The surface of nitrogen regulatory protein P-II from Sphingomonadaceae poses a problem of mixed chemistry. At this site, leucines, an isoleucine and a tyrosine lie among arginines, lysines and aspartates, so a binder has to cover nonpolar patches while accommodating charges of both signs right beside them. The structures and outcomes described here all came from computation, and none was measured in an assay.

The target sequence was: MDLTMMKRIEILADEQLVPRLEKIIRNSGFSGHTVMPVLQGSGSRGAWQDERLTASSRVMVLSIGTKEDADKLLEAIGPLLSDYRLLLTIGDVEVVRRDHF

The starting design, an 86-residue minibinder, was: MKVKIEKEPKKIKVYLDGAIVIMEYDGYLDEFSIFYRRKDGVVVFVEEKTADEAFKKFKKKVKKYVSKEELEIYKEAFKEFKKLLQ

The predicted pose of the binder on its target:
């Protein structure tokens, strides 16, 4: 069994931004991605945050790629993080059967 | 109605009473985009190959969420955005 160290990226975003994120992910070299709906979350805006759920959905976008892919992604997406309220996390993962990614 | 406008290279941000609009050119993708977010969670986002097409599509999508006064403010901001592209 061969294990390959790779980078997993996760981006929390408004659903409307998915097309832009997909373009950035592809241009950074990732071979694919997954979009998952987010039902709700807690955190982070303080006591003033309305309990109303928004009409727009948030999503988690994830992909697995090389360190080079993740570095390119970070460079492209970094300027967007604050203005577009994106949360990006990058982690190390071991991938089994790397030749299928 | 309080309005704050911030200018950056090829980007304008407009703050208007709990809403933000971002107009920008993305050189990485070679596209123009306009993003609108209201405090209650309404989001509009458009991308087009030209600034004029992006703004036209933006107006159509945002019309039901904004007043005529707000739309005029965004129209003026779009004129300023186009100056930044020259």
């Amino acid at each position: 069994m061969d294990l390959t160290m790779m980078k997993r990226i996760e981006i929390l975003a408004d659903e409307q931004l998915v097309p832009r994120l997909e373009k950035i992910i592809r241009n950074s070299g990732f071979s694919g991605h997954t979009v998952m709906p987010v039902l709700q979350g807690s955190g982070s805006r303080g006591a003033w945050q309305d309990e109303r759920l928004t009409a727009s959905s948030r999503v988690m976008v994830l992909s697995i790629g090389t360190k080079e892919d993740a570095d390119k992604l970070l460079e492209a997406i970094g300027p967007l993080l604050s203005d577009y309220r994106l949360l990006l996390t990058i982690g190390d993962v071991e991938v089994v059967r790397r030749d299928h990614f | 109605m309080k309005v704050k406008i911030e200018k950056e290279p090829k980007k304008i941000k407009v703050y208007l009473d709990g809403a933000i609009v971002i107009m920008e050119y993305d050189g990485y993708l070679d596209e123009f985009s306009i993003f609108y977010r209201r405090k209650d969670g309404v989001v509009v986002f458009v991308e087009e190959k030209t600034a004029d097409e992006a703004f036209k599509k933006f107006k159509k999508k945002v019309k039901k969420y904004v007043s005529k006064e707000e739309l005029e403010i965004y129209k003026e901001a779009f004129k300023e955005f186009k100056k930044l592209l020259q």

In the starting model, the binder laid a β-sheet against the target's helices and an adjoining loop. On one side, binder K11, K13, I22 and R37 gathered around target D83, Y84 and R85. In the middle, binder E24 and D26 formed salt bridges with target R20, while binder F35, V43 and F45 covered the stretch around target Q16 and L17. On the other side, binder E31 and E47 paired with target K23, and the loop carrying binder Y28 and L29 rested on target I24. Every substitution below was made in the binder, on the best design so far, which at first was the starting design.

The first candidate, F35→A + E47→R, was predicted to bind no differently from the starting design. On strand 4, alanine kept the phenylalanine's contact with target Y84 but no longer reached L17. On strand 5, arginine gave up the glutamate's salt bridge with target K23, instead hydrogen bonding to the backbone of Q16 and lying against P19. The binder shifted as a whole, moving its Y28 from target N27 and A76 toward R20 and K23. New contacts may have offset the lost ones, but the starting design stayed in place.

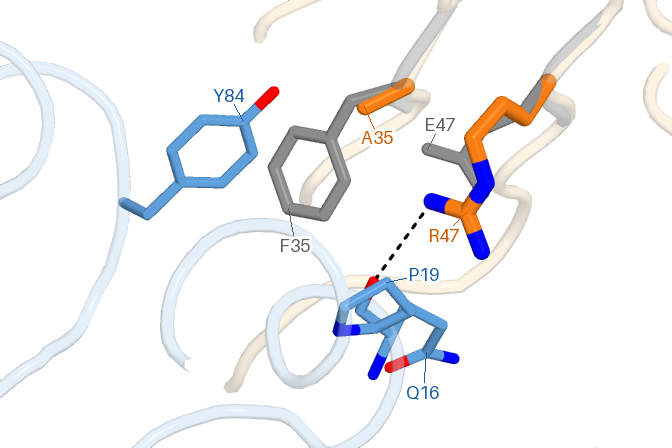
F35→A + E47→R near target Q16, P19 and Y84, with the old binder laid onto the new pose; old side chains are gray, new ones orange and target residues blue. Each close-up shows one of several predicted models, with close polar atoms joined by dashes; the text goes by what most predictions agree on, which may be fewer bonds.

The predicted effect of R37→W + E47→Q on target engagement was negligible, and the pair was not kept. Binder R37, on strand 4, had donated a hydrogen bond to the backbone of target D83, at the price of sitting near the like-charged R85. Tryptophan lost both the bond and the repulsion, and packed against target W48 and R85. Glutamine at 47 exchanged the salt bridge with target K23 for a hydrogen bond to R20. Both look like roughly even trades, although one could have masked the other.

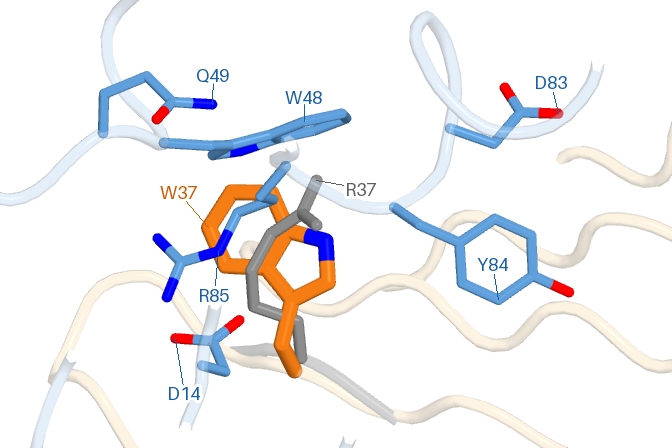
R37→W beside target W48, D83, Y84 and R85.

K11→A + F45→Y was likely to be strongly detrimental to binding. Binder K11, on strand 2, had formed a salt bridge with target D83, and F45, on strand 5, had lain across target Q16, L17 and R20. The variant could not be placed reliably on the target, so there were no new contacts to interpret. Removing a charge pair and pushing a hydroxyl into a packed spot are both plausible costs, and this candidate did not separate them.

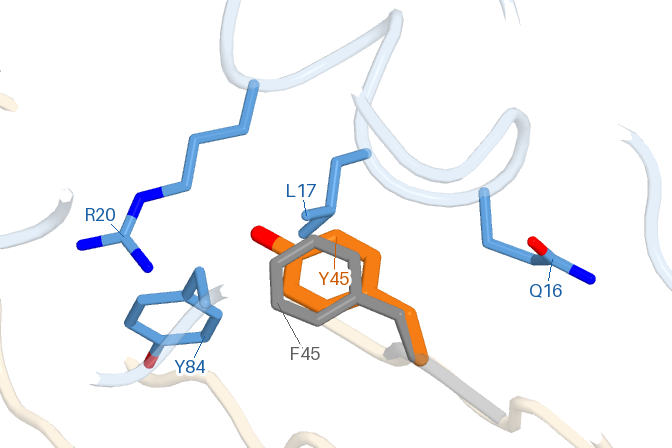
F45→Y, laid onto the earlier design's pose, with target Q16, L17, R20 and Y84.

With G41→Q, the modelled interface was weaker. The glycine, on strand 5, had only grazed target T54 and S56, whereas glutamine packed on R52 and hydrogen bonded to the backbone of L53. Neighbouring binder residues also picked up contacts with that region, but binder K13, I22 and V43 lost their packing on target D83, Y84 and Q16, respectively. The gains at the edge apparently came at the expense of more useful central contacts.

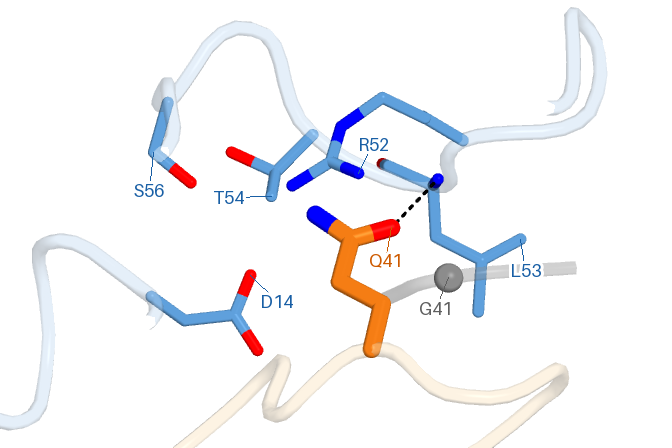
G41→Q, with the old binder laid onto the new pose, beside target R52, L53, T54 and S56.

V43→F reduced predicted engagement sharply. The valine had sat against target Q16, and with phenylalanine in its place no trustworthy binding arrangement emerged. This was a lone substitution, so the loss belonged to position 43, most likely because an aromatic ring was too bulky for the space.

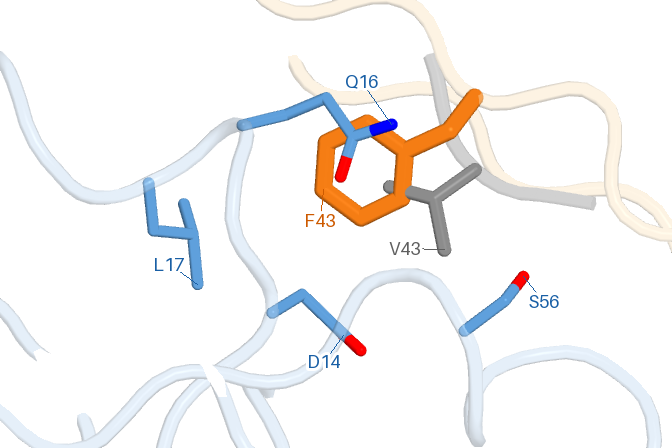
V43→F with target D14, Q16, L17 and S56.

R37→D + G41→D was expected to be detrimental. Reversing the charge at 37 removed the hydrogen bond to the backbone of target D83 and put a carboxylate near target D14, replacing one repulsion with another. Aspartate at 41 merely brushed target T54, A55 and S56. Binder D40 did gain a salt bridge with target R85, but that evidently did not make up the difference.

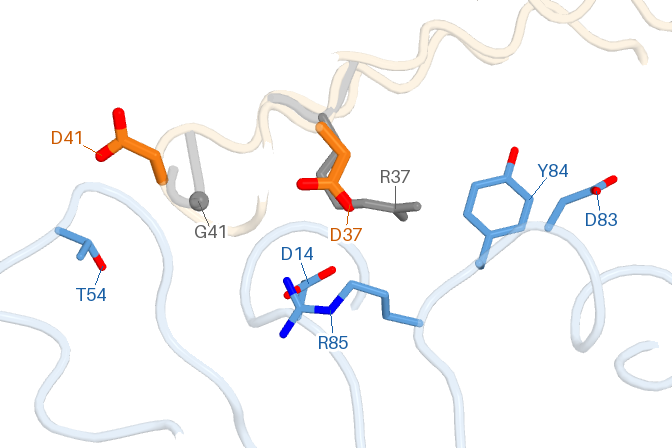
R37→D + G41→D near target D14, T54, D83 and R85.

The L29→Q + G41→T variant was predicted to bind far less well, and its position on the target was uncertain. The loop leucine had packed on target K23 and I24, and glutamine offered a more polar surface there. Threonine added a β-branched side chain where glycine had had none. Either could have contributed, though the earlier loss with glutamine alone at 41 made that position a suspect.

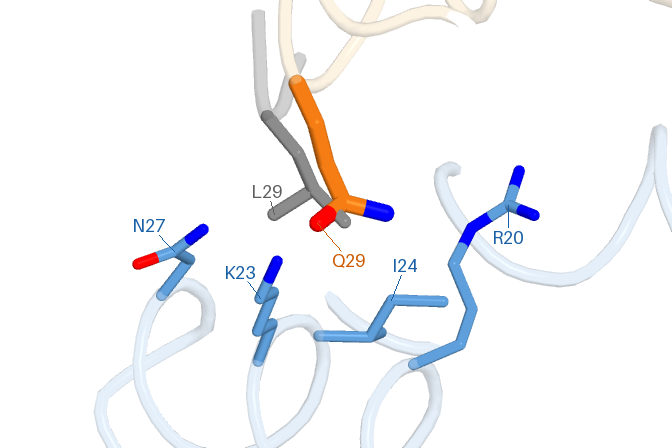
L29→Q with target R20, K23, I24 and N27.

Computed engagement fell with E24→M + L29→Y. Binder E24, on strand 3, had linked target R20 and Y84 through a salt bridge and a hydrogen bond. Methionine could make neither and only skimmed R20, L80 and Y84. Tyrosine at 29 kept the leucine's contacts and extended to target N27, while binder Y28 lost its packing on that residue. The missing polar links were the more obvious explanation, but neither substitution was tested alone.

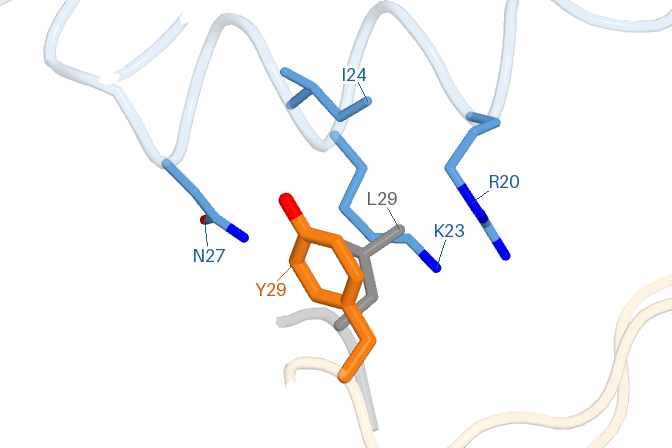
L29→Y against target K23, I24 and N27, with R20 also drawn.

R37→L + V43→L was likely to be unfavourable for binding. Leucine at 37 still packed on target R85 but could not hydrogen bond to the backbone of D83. Leucine at 43 touched target D14 as well as Q16, bringing more hydrocarbon up to a carboxylate. Since the tryptophan variant had lost the same hydrogen bond without an overall penalty, crowding at 43 was a reasonable, if unproven, explanation.

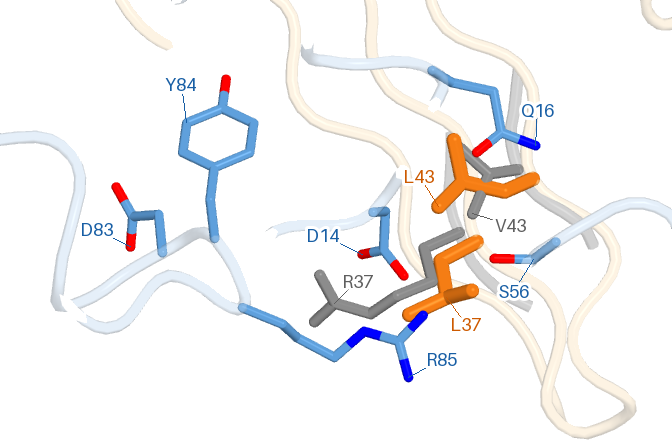
R37→L + V43→L among target D14, Q16, D83 and R85.

For V43→E, the predicted interface was again weaker. The glutamate looked productive, keeping the contact with target Q16 while adding a hydrogen bond to S56 and a salt bridge with R85. However, it also pressed against the like-charged target D14. That repulsion, together with the cost of stripping water from a carboxylate, probably outweighed the new bonds.

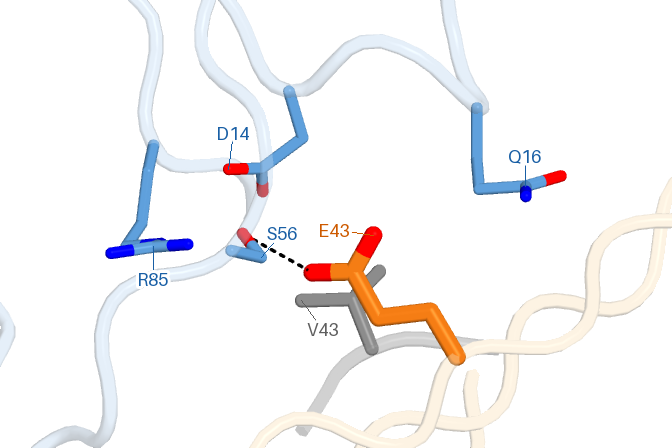
V43→E among target D14, Q16, S56 and R85.

Predicted engagement dropped steeply with I22→S + R37→D, and no reliable complex was obtained. Binder I22, on strand 3, had packed on target D83 and Y84, and serine is too small and polar to supply the same surface. Aspartate at 37 also removed the arginine that had bonded to the D83 backbone. The pair thus disturbed one target loop from two directions, which may explain the size of the loss.

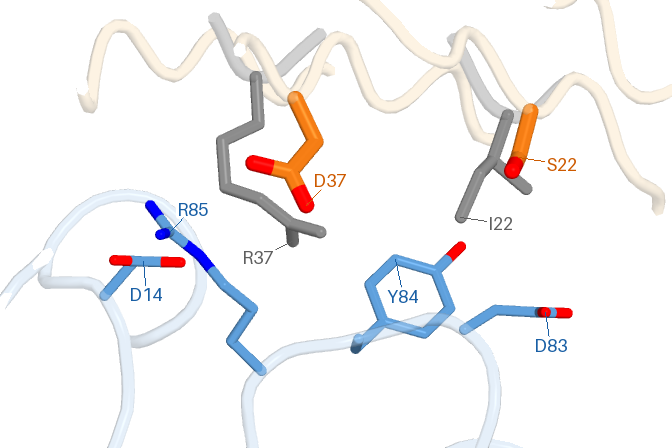
I22→S + R37→D with target D14, D83, Y84 and R85.

K11→R + V43→A was expected to impair binding. Arginine preserved the lysine's salt bridge with target D83. Alanine lost the valine's packing on target Q16 and touched D14, while its backbone hydrogen bonded to Q16 and to the backbone of A55. With the charge pair at 11 intact, the smaller side chain at 43 was the likelier cause, suggesting that this spot could be underfilled as well as overfilled.

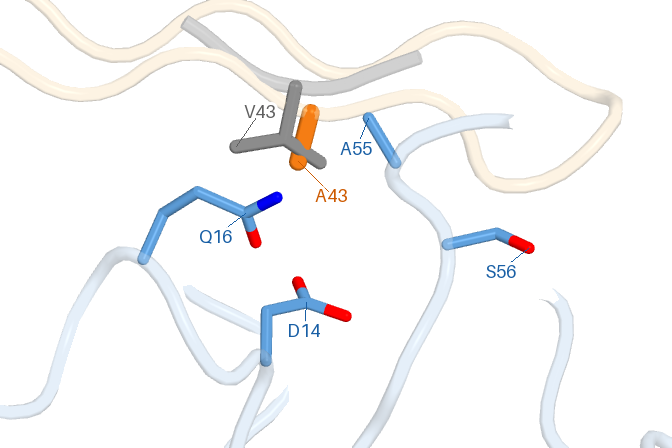
V43→A near target D14, Q16, A55 and S56.

The L29→D variant was predicted to bind about as well as the starting design and was not adopted. Aspartate abandoned the leucine's packing on target K23 and I24 and hydrogen bonded to N27 instead. A hydrophobic side chain was therefore apparently dispensable here, which cast further suspicion on threonine at 41 in the L29→Q + G41→T candidate.

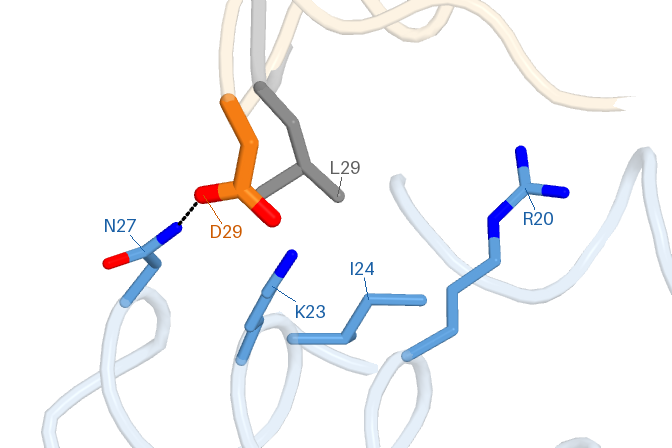
L29→D beside target N27, with R20, K23 and I24 also drawn.

E47→L improved predicted engagement and became the best design so far. The glutamate had packed on target R20 and formed a salt bridge with K23, whereas leucine packed on both. Arginine and lysine have long hydrocarbon stems, and covering them can be worth more than an exposed charge pair, perhaps especially when binder E31 already offers K23 a partner. Binder E24 also gained packing on target Y84, and the backbone of binder Y28 gained a hydrogen bond to target N27.

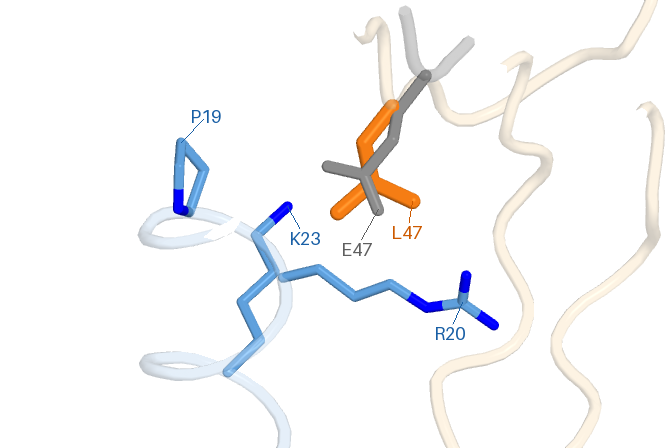
E47→L against target R20 and K23, with P19 nearby.

Relative to that leucine-bearing design, Y28→F + L47→E was likely to be highly detrimental. Phenylalanine retained the loop's packing on target I24, N27 and A76, but lost the hydrogen bonds that the tyrosine had made to target S28 and N27. Glutamate at 47 restored the salt bridge with target K23, and binder S33 lost a hydrogen bond to target R20. The reversion undid the previous gain, but the loss was larger than that gain, which suggested that the tyrosine hydroxyl mattered too. The design with L47 remained the best so far.

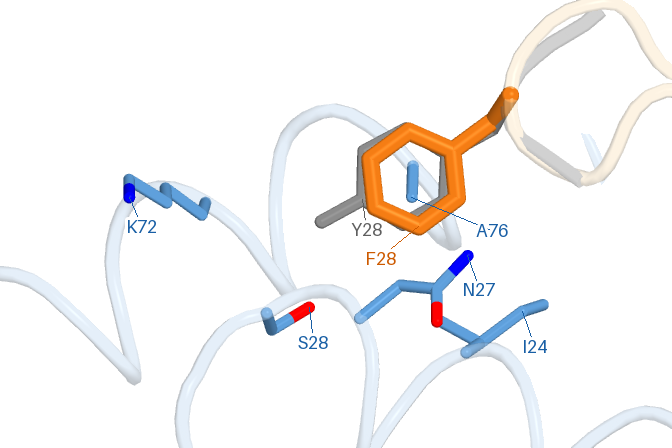
Y28→F among target I24, N27, S28, K72 and A76.

The D26→F + L47→E variant was predicted to bind better than the L47 design and replaced it as the best so far. On strand 3, aspartate had engaged only target R20. Phenylalanine gave up that salt bridge but kept the packing and reached target I24 and L80, covering a nonpolar patch. The restored glutamate at 47 now formed salt bridges with both target R20 and K23. Because this candidate differed from the starting design only at 26, the gain over the start could be credited to the phenylalanine. Whether it would have done better still with L47 was not tested.

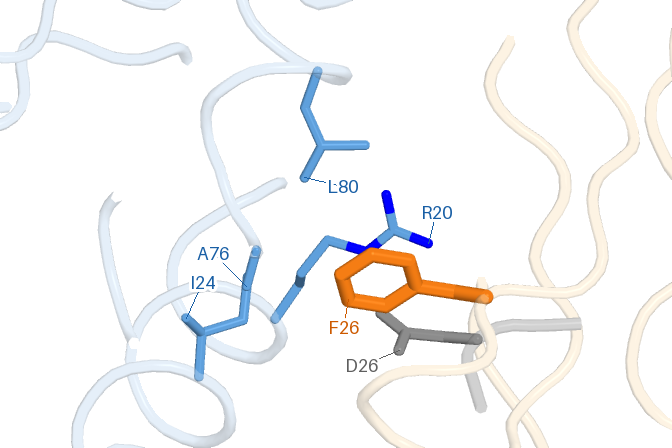
D26→F among target R20, I24, A76 and L80.

Made on that design, E24→M + F26→I greatly reduced predicted engagement. Methionine packed on target L80 and Y84 but lost the glutamate's salt bridge with R20 and hydrogen bond to Y84. Isoleucine touched only target R20, falling short of I24 and L80, and binder Y28 lost its hold on target S28 and A76 and its backbone bond to N27. The blame could not be divided, but hydrophobic character alone did not reproduce the ring's reach.

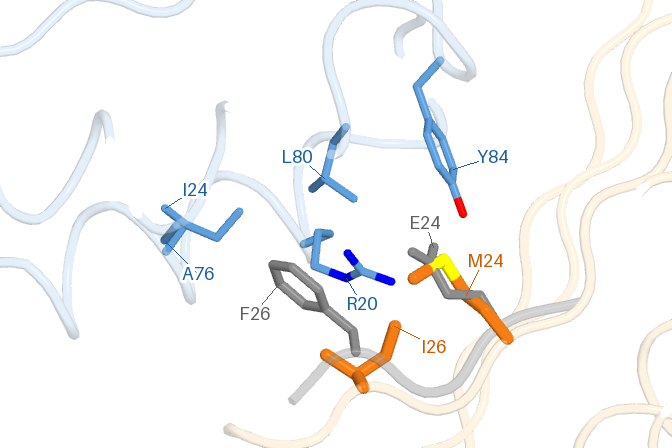
E24→M + F26→I with target R20, I24, A76, L80 and Y84.

The best design overall was the one from D26→F + L47→E, whose only net change from the start was D26→F. It had a confidently modelled interface and was predicted to bind far better than the starting design.

Its sequence was: MKVKIEKEPKKIKVYLDGAIVIMEYFGYLDEFSIFYRRKDGVVVFVEEKTADEAFKKFKKKVKKYVSKEELEIYKEAFKEFKKLLQ

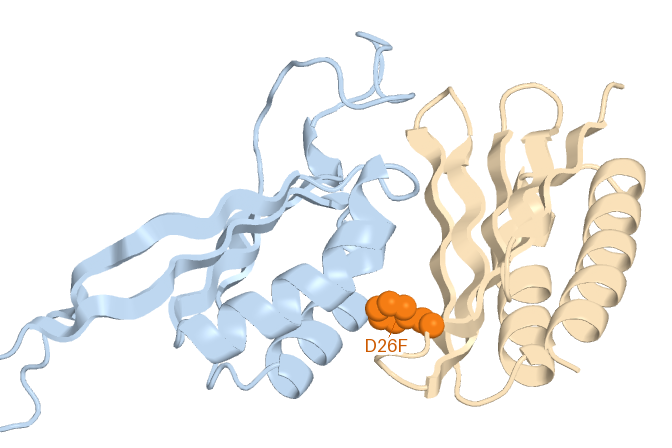
The final complex, with the target in pale blue, the binder in pale orange and the side chain that differs from the start, F26, as orange spheres.

For this target, the predictions favoured a nonpolar centre with well-placed polar partners around it. The clearest preference was for phenylalanine at binder position 26, spanning target R20, I24 and L80. Around it, the favoured design had glutamate at 24 to link target R20 and Y84, and tyrosine at 28 to pack on target I24 and A76 and hydrogen bond to S28. It also kept binder K11 and K13 facing target D83, I22 against D83 and Y84, and F45 over Q16, L17 and R20, although the evidence for 11, 22, 24, 28 and 45 came from paired substitutions, and 13 was never varied. Position 47 could meet target R20 and K23 with either leucine or glutamate, and 29 tolerated aspartate. The predictions were best with glycine at 41 and valine at 43, and they argued against bulk at either position, against acidic side chains near target D14, and against extra peripheral contacts that loosened the central packing.